The binder covers a mostly helical surface of 2-amino-4-hydroxy-6-hydroxymethyldihydropteridine pyrophosphokinase from Prevotellaceae, where a hydrophobic patch is bordered by charged side chains and loops. The starting design is a 64-residue minibinder with two helices. All structures are computed, and each effect described rests on a model's assessment of the predicted interface rather than on a measurement.

Target sequence: MAENKKLILSLGSNYNHEKNITEAISLLKKMFGKDDIVFSRQLWTNPIDIKSDKFLNCILFTHTSCGLDEVEKNMKELERICGRTKEEKKENIIKIDIDILQYGDLKLHDKDWARGYVKELMKECPF

Starting binder sequence: SLEETAAALMRAAVAALRLRKELEEAGGPSGEIDRVIDALLRELRRMSRENARRMERRARRRRQ

Computed backbone of the complex, before any changes:
């Protein structure tokens, strides 16, 4: 039986940061409902494993009745709607990354949880 | 199942968001698409709230 699962997402952009983060936030507010969604403040970070401009990051806290695979598919489609392309990714341009950090009790992306910005922004978690 | 219905509603909402973007890029009106998106997501949220109330009622009965 599907339950209302906690969902924690990480947003990141290294190109047209404010515009792309603002667009992603607007779409996510529509998808999850503005009354059930909390966004952290935004923090700048240095890129890891790629040569690019700095990233602007924030974390979203919400709930979903969807399964994990469906959330993954929906987030990839949302990245595409925000203009992410394979061509730009080859050039280390990330208009938007939307990663699932936690689904219910399941933590994902273990390396990201070790990063300072995640630890800092998770202080704003309302759960 | 509730999970299957939630997945279908969310997929429909995401598809409508994509169409909205395409209409905006072509210079077309997007107001009706926004209404469709809102309706799908209202239904999804209603289902989620109803399921949560059902689970709380079951938990309460087991405690009594």
């Amino acid at each position: 039986m599907a339950e209302n699962k906690k969902l924690i997402l990480s947003l990141g952009s290294n190109y047209n940061h404010e515009k792309n983060i603002t667009e992603a936030i607007s779409l996510l507010k529509k998808m999850f409902g503005k009354d059930d969604i909390v966004f952290s403040r935004q923090l700048w970070t240095n890129p890891i494993d790629i040569k690019s401009d700095k990233f602007l990051n924030c974390i979203l806290f919400t709930h979903t009745s969807c399964g994990l695979d469906e959330v993954e598919k929906n987030m990839k489609e949302l990245e595409r709607i925000c203009g992410r392309t394979k061509e730009e990714k080859k050039e280390n341009i990330i208009k938007i990354d939307i990663d699932i950090l936690q689904y219910g009790d399941l933590k994902l992306h273990d390396k990201d949880w070790a990063r300072g910005y995640v630890k800092e922004l998770m202080k704003e978690c309302p759960f | 199942s509730l999970e299957e219905t939630a997945a279908a509603l969310m997929r429909a909402a995401v598809a409508a968001l994509r169409l909205r973007k395409e209409l905006e890029e072509a210079g077309g009106p997007s107001g009706e698409i926004d209404r469709v998106i809102d309706a799908l997501l209202r239904e999804l949220r209603r289902m989620s709230r109803e399921n949560a109330r059902r689970m709380e009622r079951r938990a309460r009965r087991r405690r009594q």

Each trial changes the incumbent, meaning the best binder design so far.

## Trial 1: Glu24Pro

Binder Glu24, in helix 1, has no lasting contact with the target. The predicted consequence of Glu24Pro is weakened binding. The variant cannot be placed reliably on the target, possibly because proline, which lacks a backbone amide hydrogen, disturbs the helix.

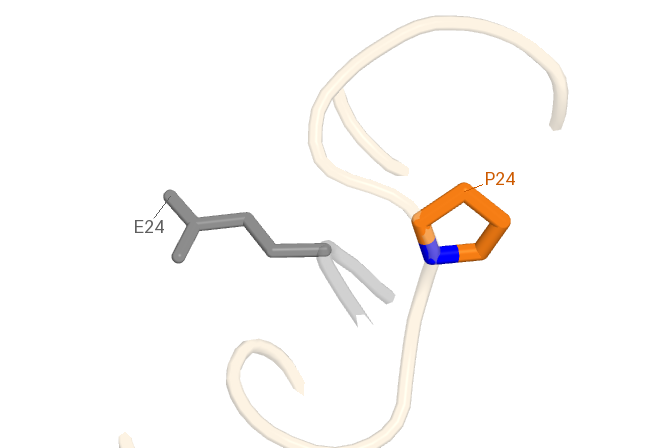
Glu24Pro, with the old side chain gray and the new one orange; target residues, blue in close-ups, are too distant to appear here. In every panel, a dashed line is a polar contact in that particular model; the text counts only contacts that most of the models share.

## Trial 2: Lys21Asp

Binder Lys21, in helix 1, grazes target Glu23 and Ile81. Against the target, Lys21Asp is predicted to make a far worse binder. No dependable binding position emerges, and repulsion between the aspartate and target Glu23 is a plausible cause.

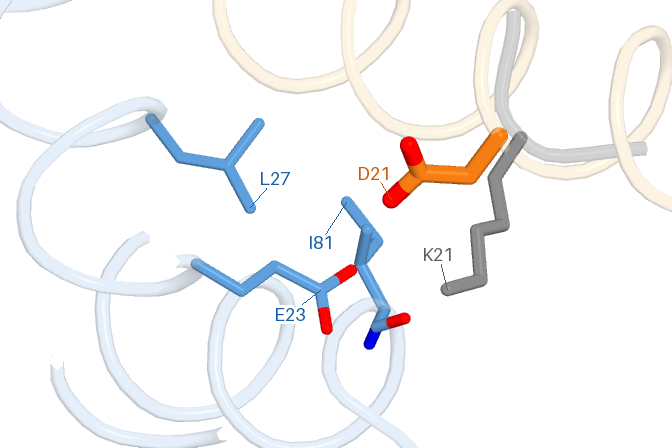
Lys21Asp laid onto the earlier design's pose, with target Glu23, Leu27 and Ile81.

## Trial 3: Arg35Glu

Binder Arg35, in helix 2, makes no consistent target contact. Arg35Glu greatly improves predicted binding and is carried forward.

The glutamate does not engage the target either, but the binder shifts. Its Met10 now rests against target Phe32 and Val71, and its Leu17 against target Leu27. Binder Leu41 leaves target Met31, and binder Ser48 loses its hydrogen bond to target Ser65. The charge reversal may act indirectly, seating helix 1 better on the hydrophobic patch.

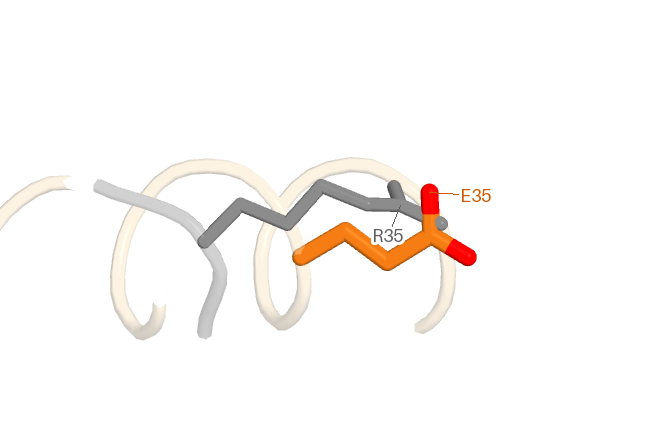
Arg35Glu, with the old binder laid onto the new pose and no target residue near enough to draw.

## Trial 4: Ala13Lys and Gly31Ala

Neither binder Ala13 (helix 1) nor Gly31 (helix 2) steadily touches the target. The predicted consequence of Ala13Lys with Gly31Ala is strengthened binding, and both join the incumbent.

The lysine lies against target Met31 and hydrogen-bonds to its backbone, while binder Arg20 stops packing against target Lys30. The new alanine makes no steady contact but may stabilize its helix. Either change could account for the gain.

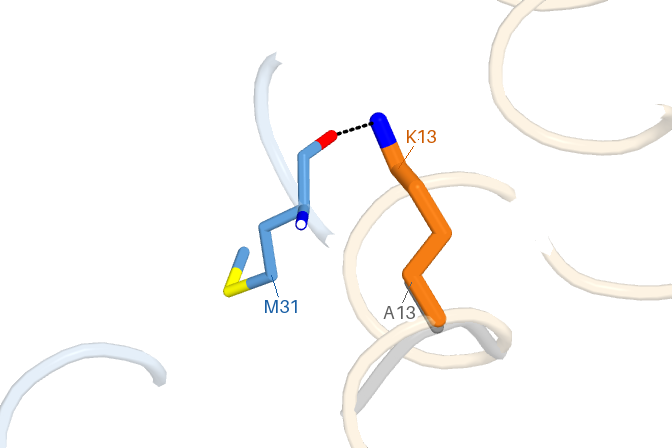
Ala13Lys beside target Met31.

## Trial 5: Ala7Leu

Binder Ala7, in helix 1, sits against target Glu70. Ala7Leu is expected to make a far worse binder. Leucine meets the same glutamate, and binder Arg49 gains a salt bridge to target Asp36, so the contacts do not explain the loss.

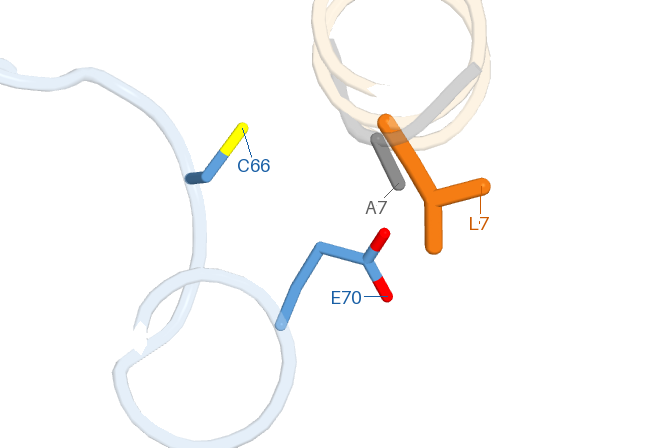
Ala7Leu with target Cys66 and Glu70.

## Trial 6: Lys13Phe and Leu17Gln

In binder helix 1, Lys13 touches and hydrogen-bonds to target Met31, while Leu17 covers target Leu27, Lys30 and Met31. Together, Lys13Phe and Leu17Gln severely impair predicted binding. The variant finds no reliable placement. A polar glutamine may suit the hydrophobic patch poorly, or the rigid ring may fit badly at position 13; the effects cannot be separated.

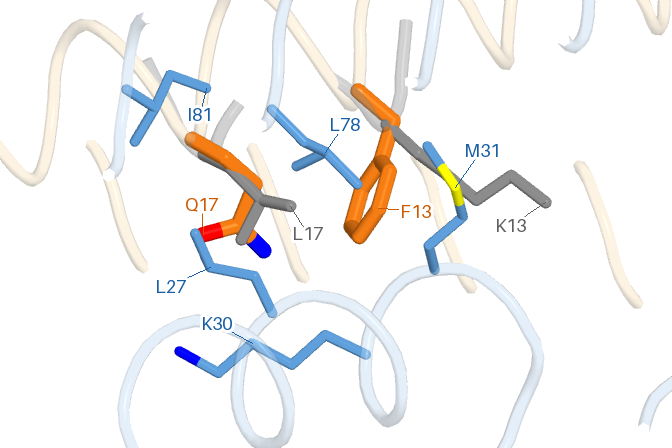
Leu17Gln and Lys13Phe with target Leu27, Lys30, Met31, Leu78 and Ile81.

## Trial 7: Ala6Asn and Leu41Gln

Binder Ala6 (helix 1) brushes target Ser65 and Cys66, and binder Leu41 (helix 2) leans on target Lys30. The computed consequence of Ala6Asn with Leu41Gln is much weaker binding.

The asparagine hydrogen-bonds to target Ser65, while the glutamine only skims target Lys30 through Gly33. The binder shifts, and its Met10 loses target Val71 and Asn74. Binder Lys13 gains a hydrogen bond to the backbone of target Lys30 as binder Arg45 loses one. The lost packing may outweigh the new bonds, though neither change can be singled out.

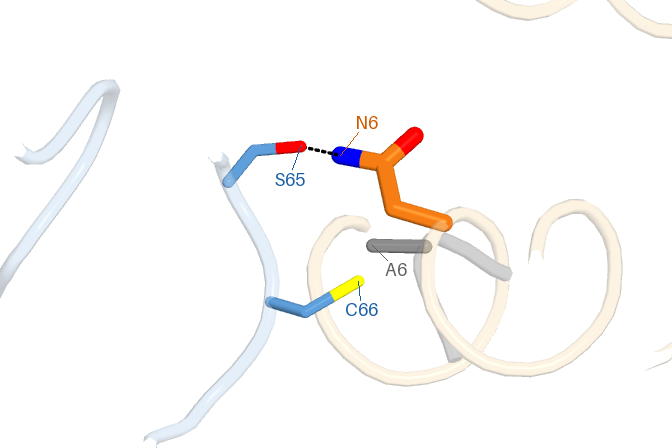
Ala6Asn with target Ser65 and Cys66.

## Trial 8: Lys13His

Binder Lys13 lies against target Met31 and bonds to its backbone. Lys13His makes for a far worse binder in the prediction. Histidine keeps both interactions, but binder Arg45 no longer packs against target Lys30 and Met31. A short, stiff ring may accommodate that neighboring packing less well than a flexible chain.

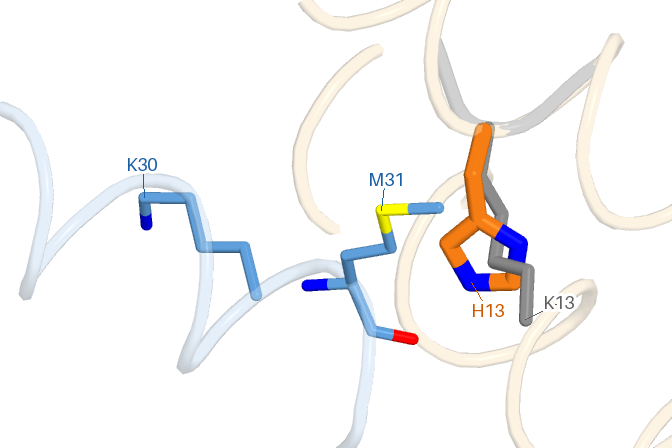
Lys13His with target Lys30 and Met31.

## Trial 9: Arg20His

Binder Arg20, in helix 1, holds its positive charge near that of target Lys30. Arg20His makes essentially no difference to predicted binding, and the incumbent stays. Histidine lightly touches that lysine, binder Arg45 gains contact with target Gly33, and binder Lys13 loses its hydrogen bond to target Met31. The repulsion may be minor, or these effects may cancel.

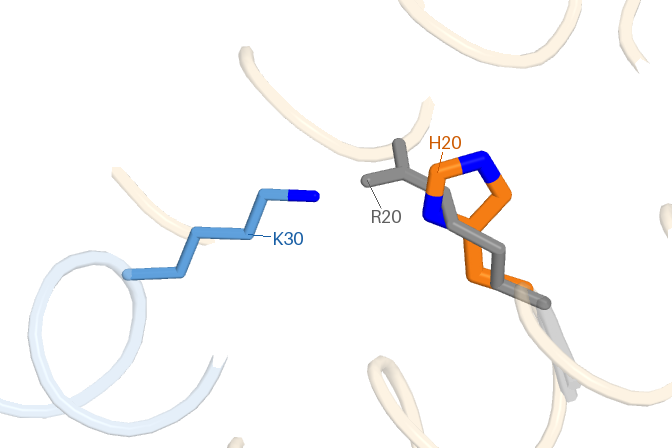
Arg20His beside target Lys30.

## Trial 10: Leu17Phe

Binder Leu17 rests on target Leu27, Lys30 and Met31. The modelled consequence of Leu17Phe is weakened binding.

The ring keeps those partners and adds target Leu78 and Ile81. However, binder Met10 and Val14 both lose target Met31, and binder Leu41 loses target Lys30. The larger side chain seems to gain contacts at its neighbors' expense, and a new salt bridge from binder Arg62 to target Glu3 does not make up the difference.

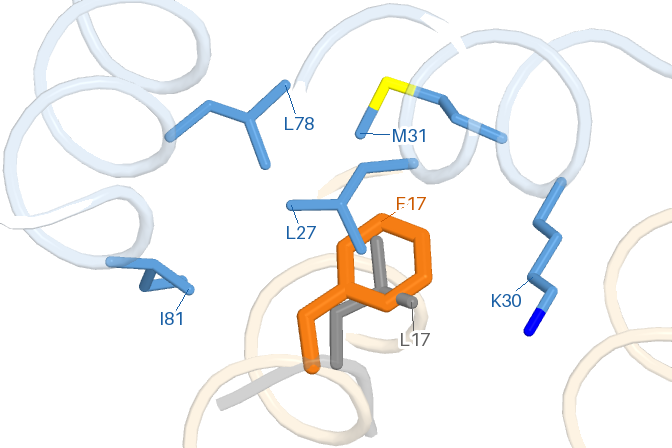
Leu17Phe with target Leu27, Lys30, Met31, Leu78 and Ile81.

## Trial 11: Arg20Gln

Binder Arg20 sits near the like-charged target Lys30. Arg20Gln is predicted to make an about equally good binder and is not adopted. Glutamine hydrogen-bonds to the lysine, but such a bond may be worth little where water can compete for it.

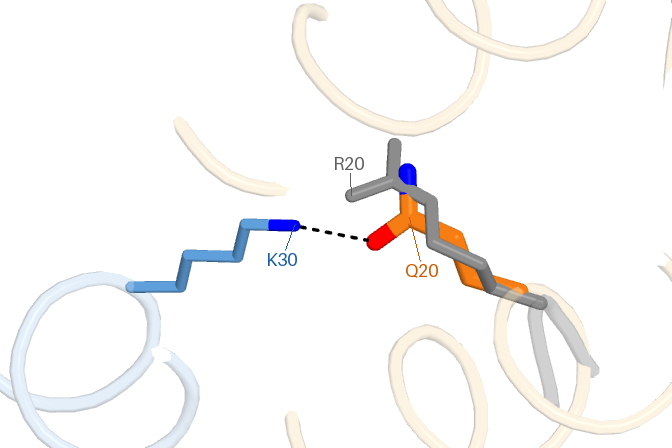
Arg20Gln beside target Lys30.

## Trial 12: Ala7His and Arg63Leu

Binder Ala7 touches target Glu70, whereas binder Arg63, at the end of helix 2, has no regular partner. Ala7His with Arg63Leu makes little difference to computed binding, so the incumbent stands.

Histidine lies against target Cys66 and Glu70 and hydrogen-bonds to the backbone of target Gly67; the leucine stays unengaged. Size alone therefore seems unlikely to explain the Ala7Leu result, and polarity may help a larger residue fit here.

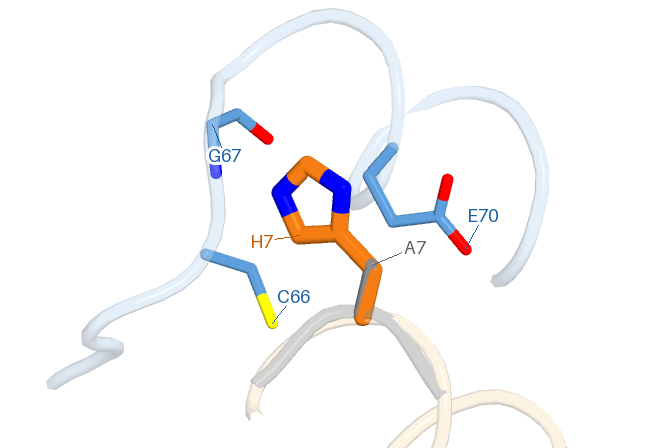
Ala7His with target Cys66, Gly67 and Glu70.

## Trial 13: Arg49Leu

Binder Arg49, in helix 2, just reaches target Asp36. The expected consequence of Arg49Leu is preserved binding, and the change is not kept. Leucine meets target Ala2, and binder Ala52 meets target Glu3. Contacts with this possibly mobile chain end may contribute little.

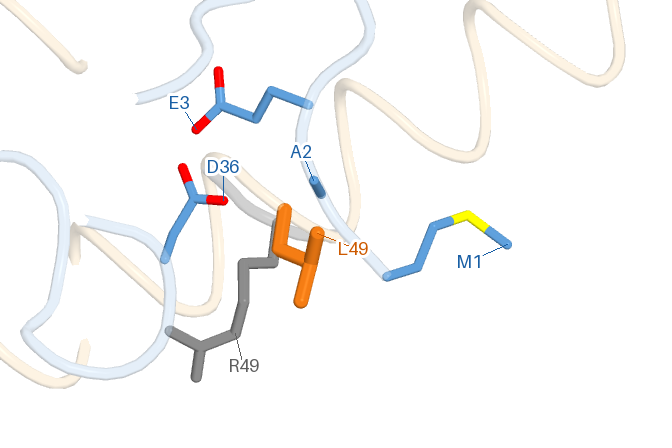
Arg49Leu with target Met1, Ala2, Glu3 and Asp36.

## Trial 14: Lys21Arg and Arg45Lys

In the incumbent, Lys21 forms a salt bridge with target Glu23 and rests on target Ile81. Binder Arg45, in helix 2, lies across target Lys30 and Met31 and hydrogen-bonds to the former's backbone. Lys21Arg with Arg45Lys is predicted to make a far worse binder.

The new arginine keeps both partners and adds a hydrogen bond to the backbone of target Ile81. The new lysine bonds to the backbone of target Lys29 instead and loses the packing. Position 45 is thus the likelier cause, although neither change is tested alone.

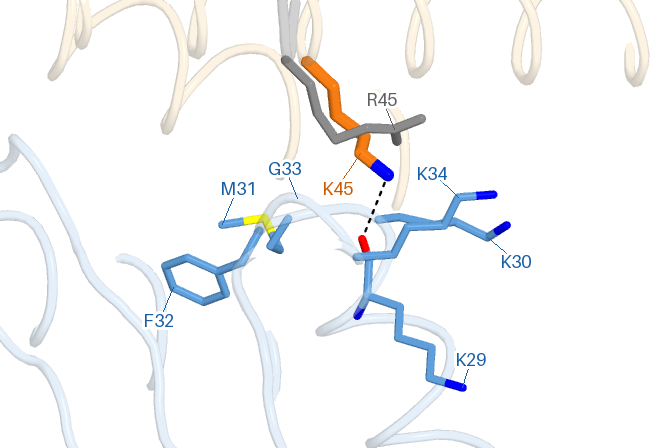
Arg45Lys with target residues Lys29 through Lys34.

## Trial 15: Ala6Pro

Binder Ala6 makes glancing contact with target Ser65 and Cys66. Ala6Pro probably impairs binding, according to the model. Proline sits more fully against both residues, so the cost may come from distortion of helix 1.

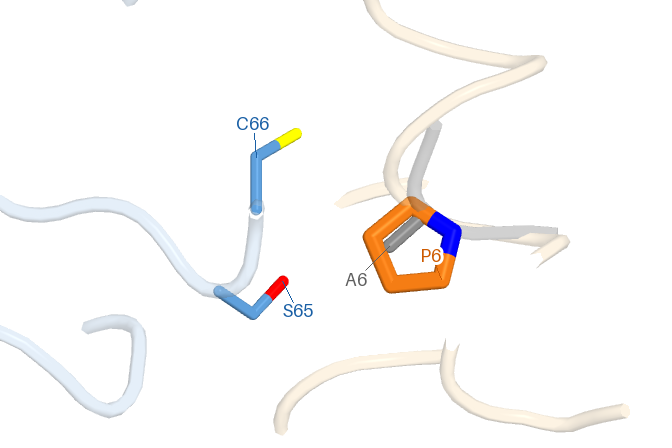
Ala6Pro with target Ser65 and Cys66.

## Trial 16: Lys21Val and Ala52Tyr

Binder Lys21 pairs with target Glu23 and touches target Ile81, while binder Ala52 (helix 2) grazes target Ser65. The predicted consequence of Lys21Val with Ala52Tyr is weakened binding.

Valine retains only target Ile81, tyrosine meets target Asn4, and binder Lys13 loses its hydrogen bond to target Met31. The missing salt bridge is a plausible cause, but the tyrosine may also contribute.

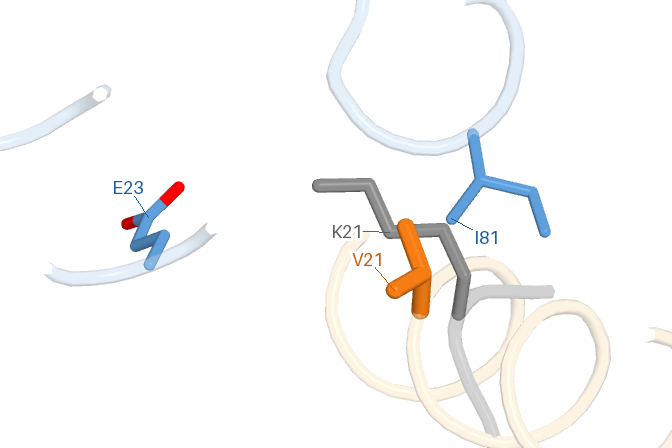
Lys21Val with target Glu23 and Ile81.

## Trial 17: Lys13Met and Val36Ala

Binder Lys13 both touches and hydrogen-bonds to target Met31; binder Val36, in helix 2, has no stable target contact. Lys13Met with Val36Ala leaves predicted binding about unchanged, and the incumbent remains. Methionine packs against target Met31 without the bond, and the alanine stays unengaged. A long, flexible chain may therefore matter more at position 13 than the hydrogen bond.

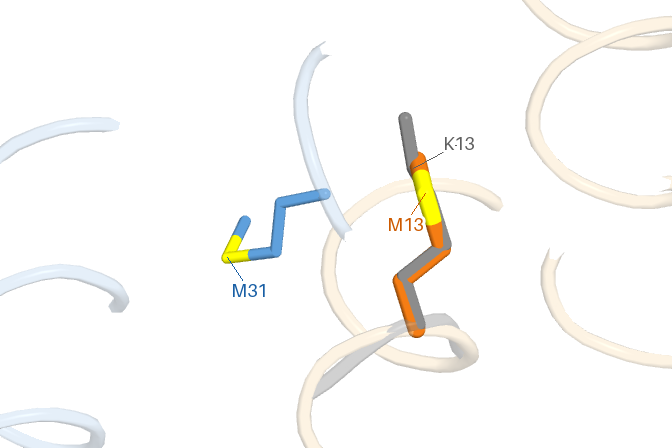
Lys13Met beside target Met31.

## Final design

The best design is that of trial 4, carrying Ala13Lys, Gly31Ala and Arg35Glu. It is predicted to bind far better than the start, with a confidently modelled interface.

Final binder sequence: SLEETAAALMRAKVAALRLRKELEEAGGPSAEIDEVIDALLRELRRMSRENARRMERRARRRRQ

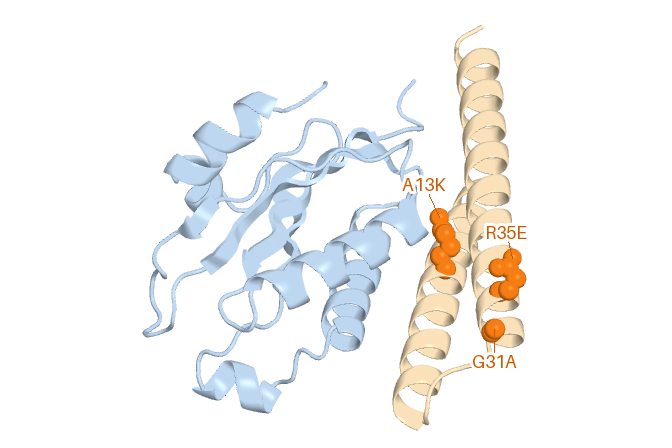
The final complex, with the target pale blue, the binder pale orange and side chains that differ from the start as orange spheres.

## What the target favors

The predictions favor a hydrophobic row on binder helix 1, made of Met10, Val14 and Leu17, around target Met31. Leucine does better than phenylalanine at position 17, while positions 10 and 14 are not varied. Position 13 appears to suit a flexible lysine or methionine.

At the rim, binder Arg11, Arg18 and Lys21 pair with target Glu70, Glu77 and Glu23, respectively, though only position 21 is tested. On helix 2, the predictions favor keeping Leu41 and Arg45 against target Lys30, on the evidence of paired changes. They also strongly favor glutamate over arginine at position 35, despite its lack of direct contact.

The predictions disfavor proline at binder positions 6 and 24, leucine at 7, rings at 13 and 17, and aspartate at 21. Added contacts at the edge bring no clear predicted gain, so preserving the packing around target Lys30 and Met31 appears the better priority.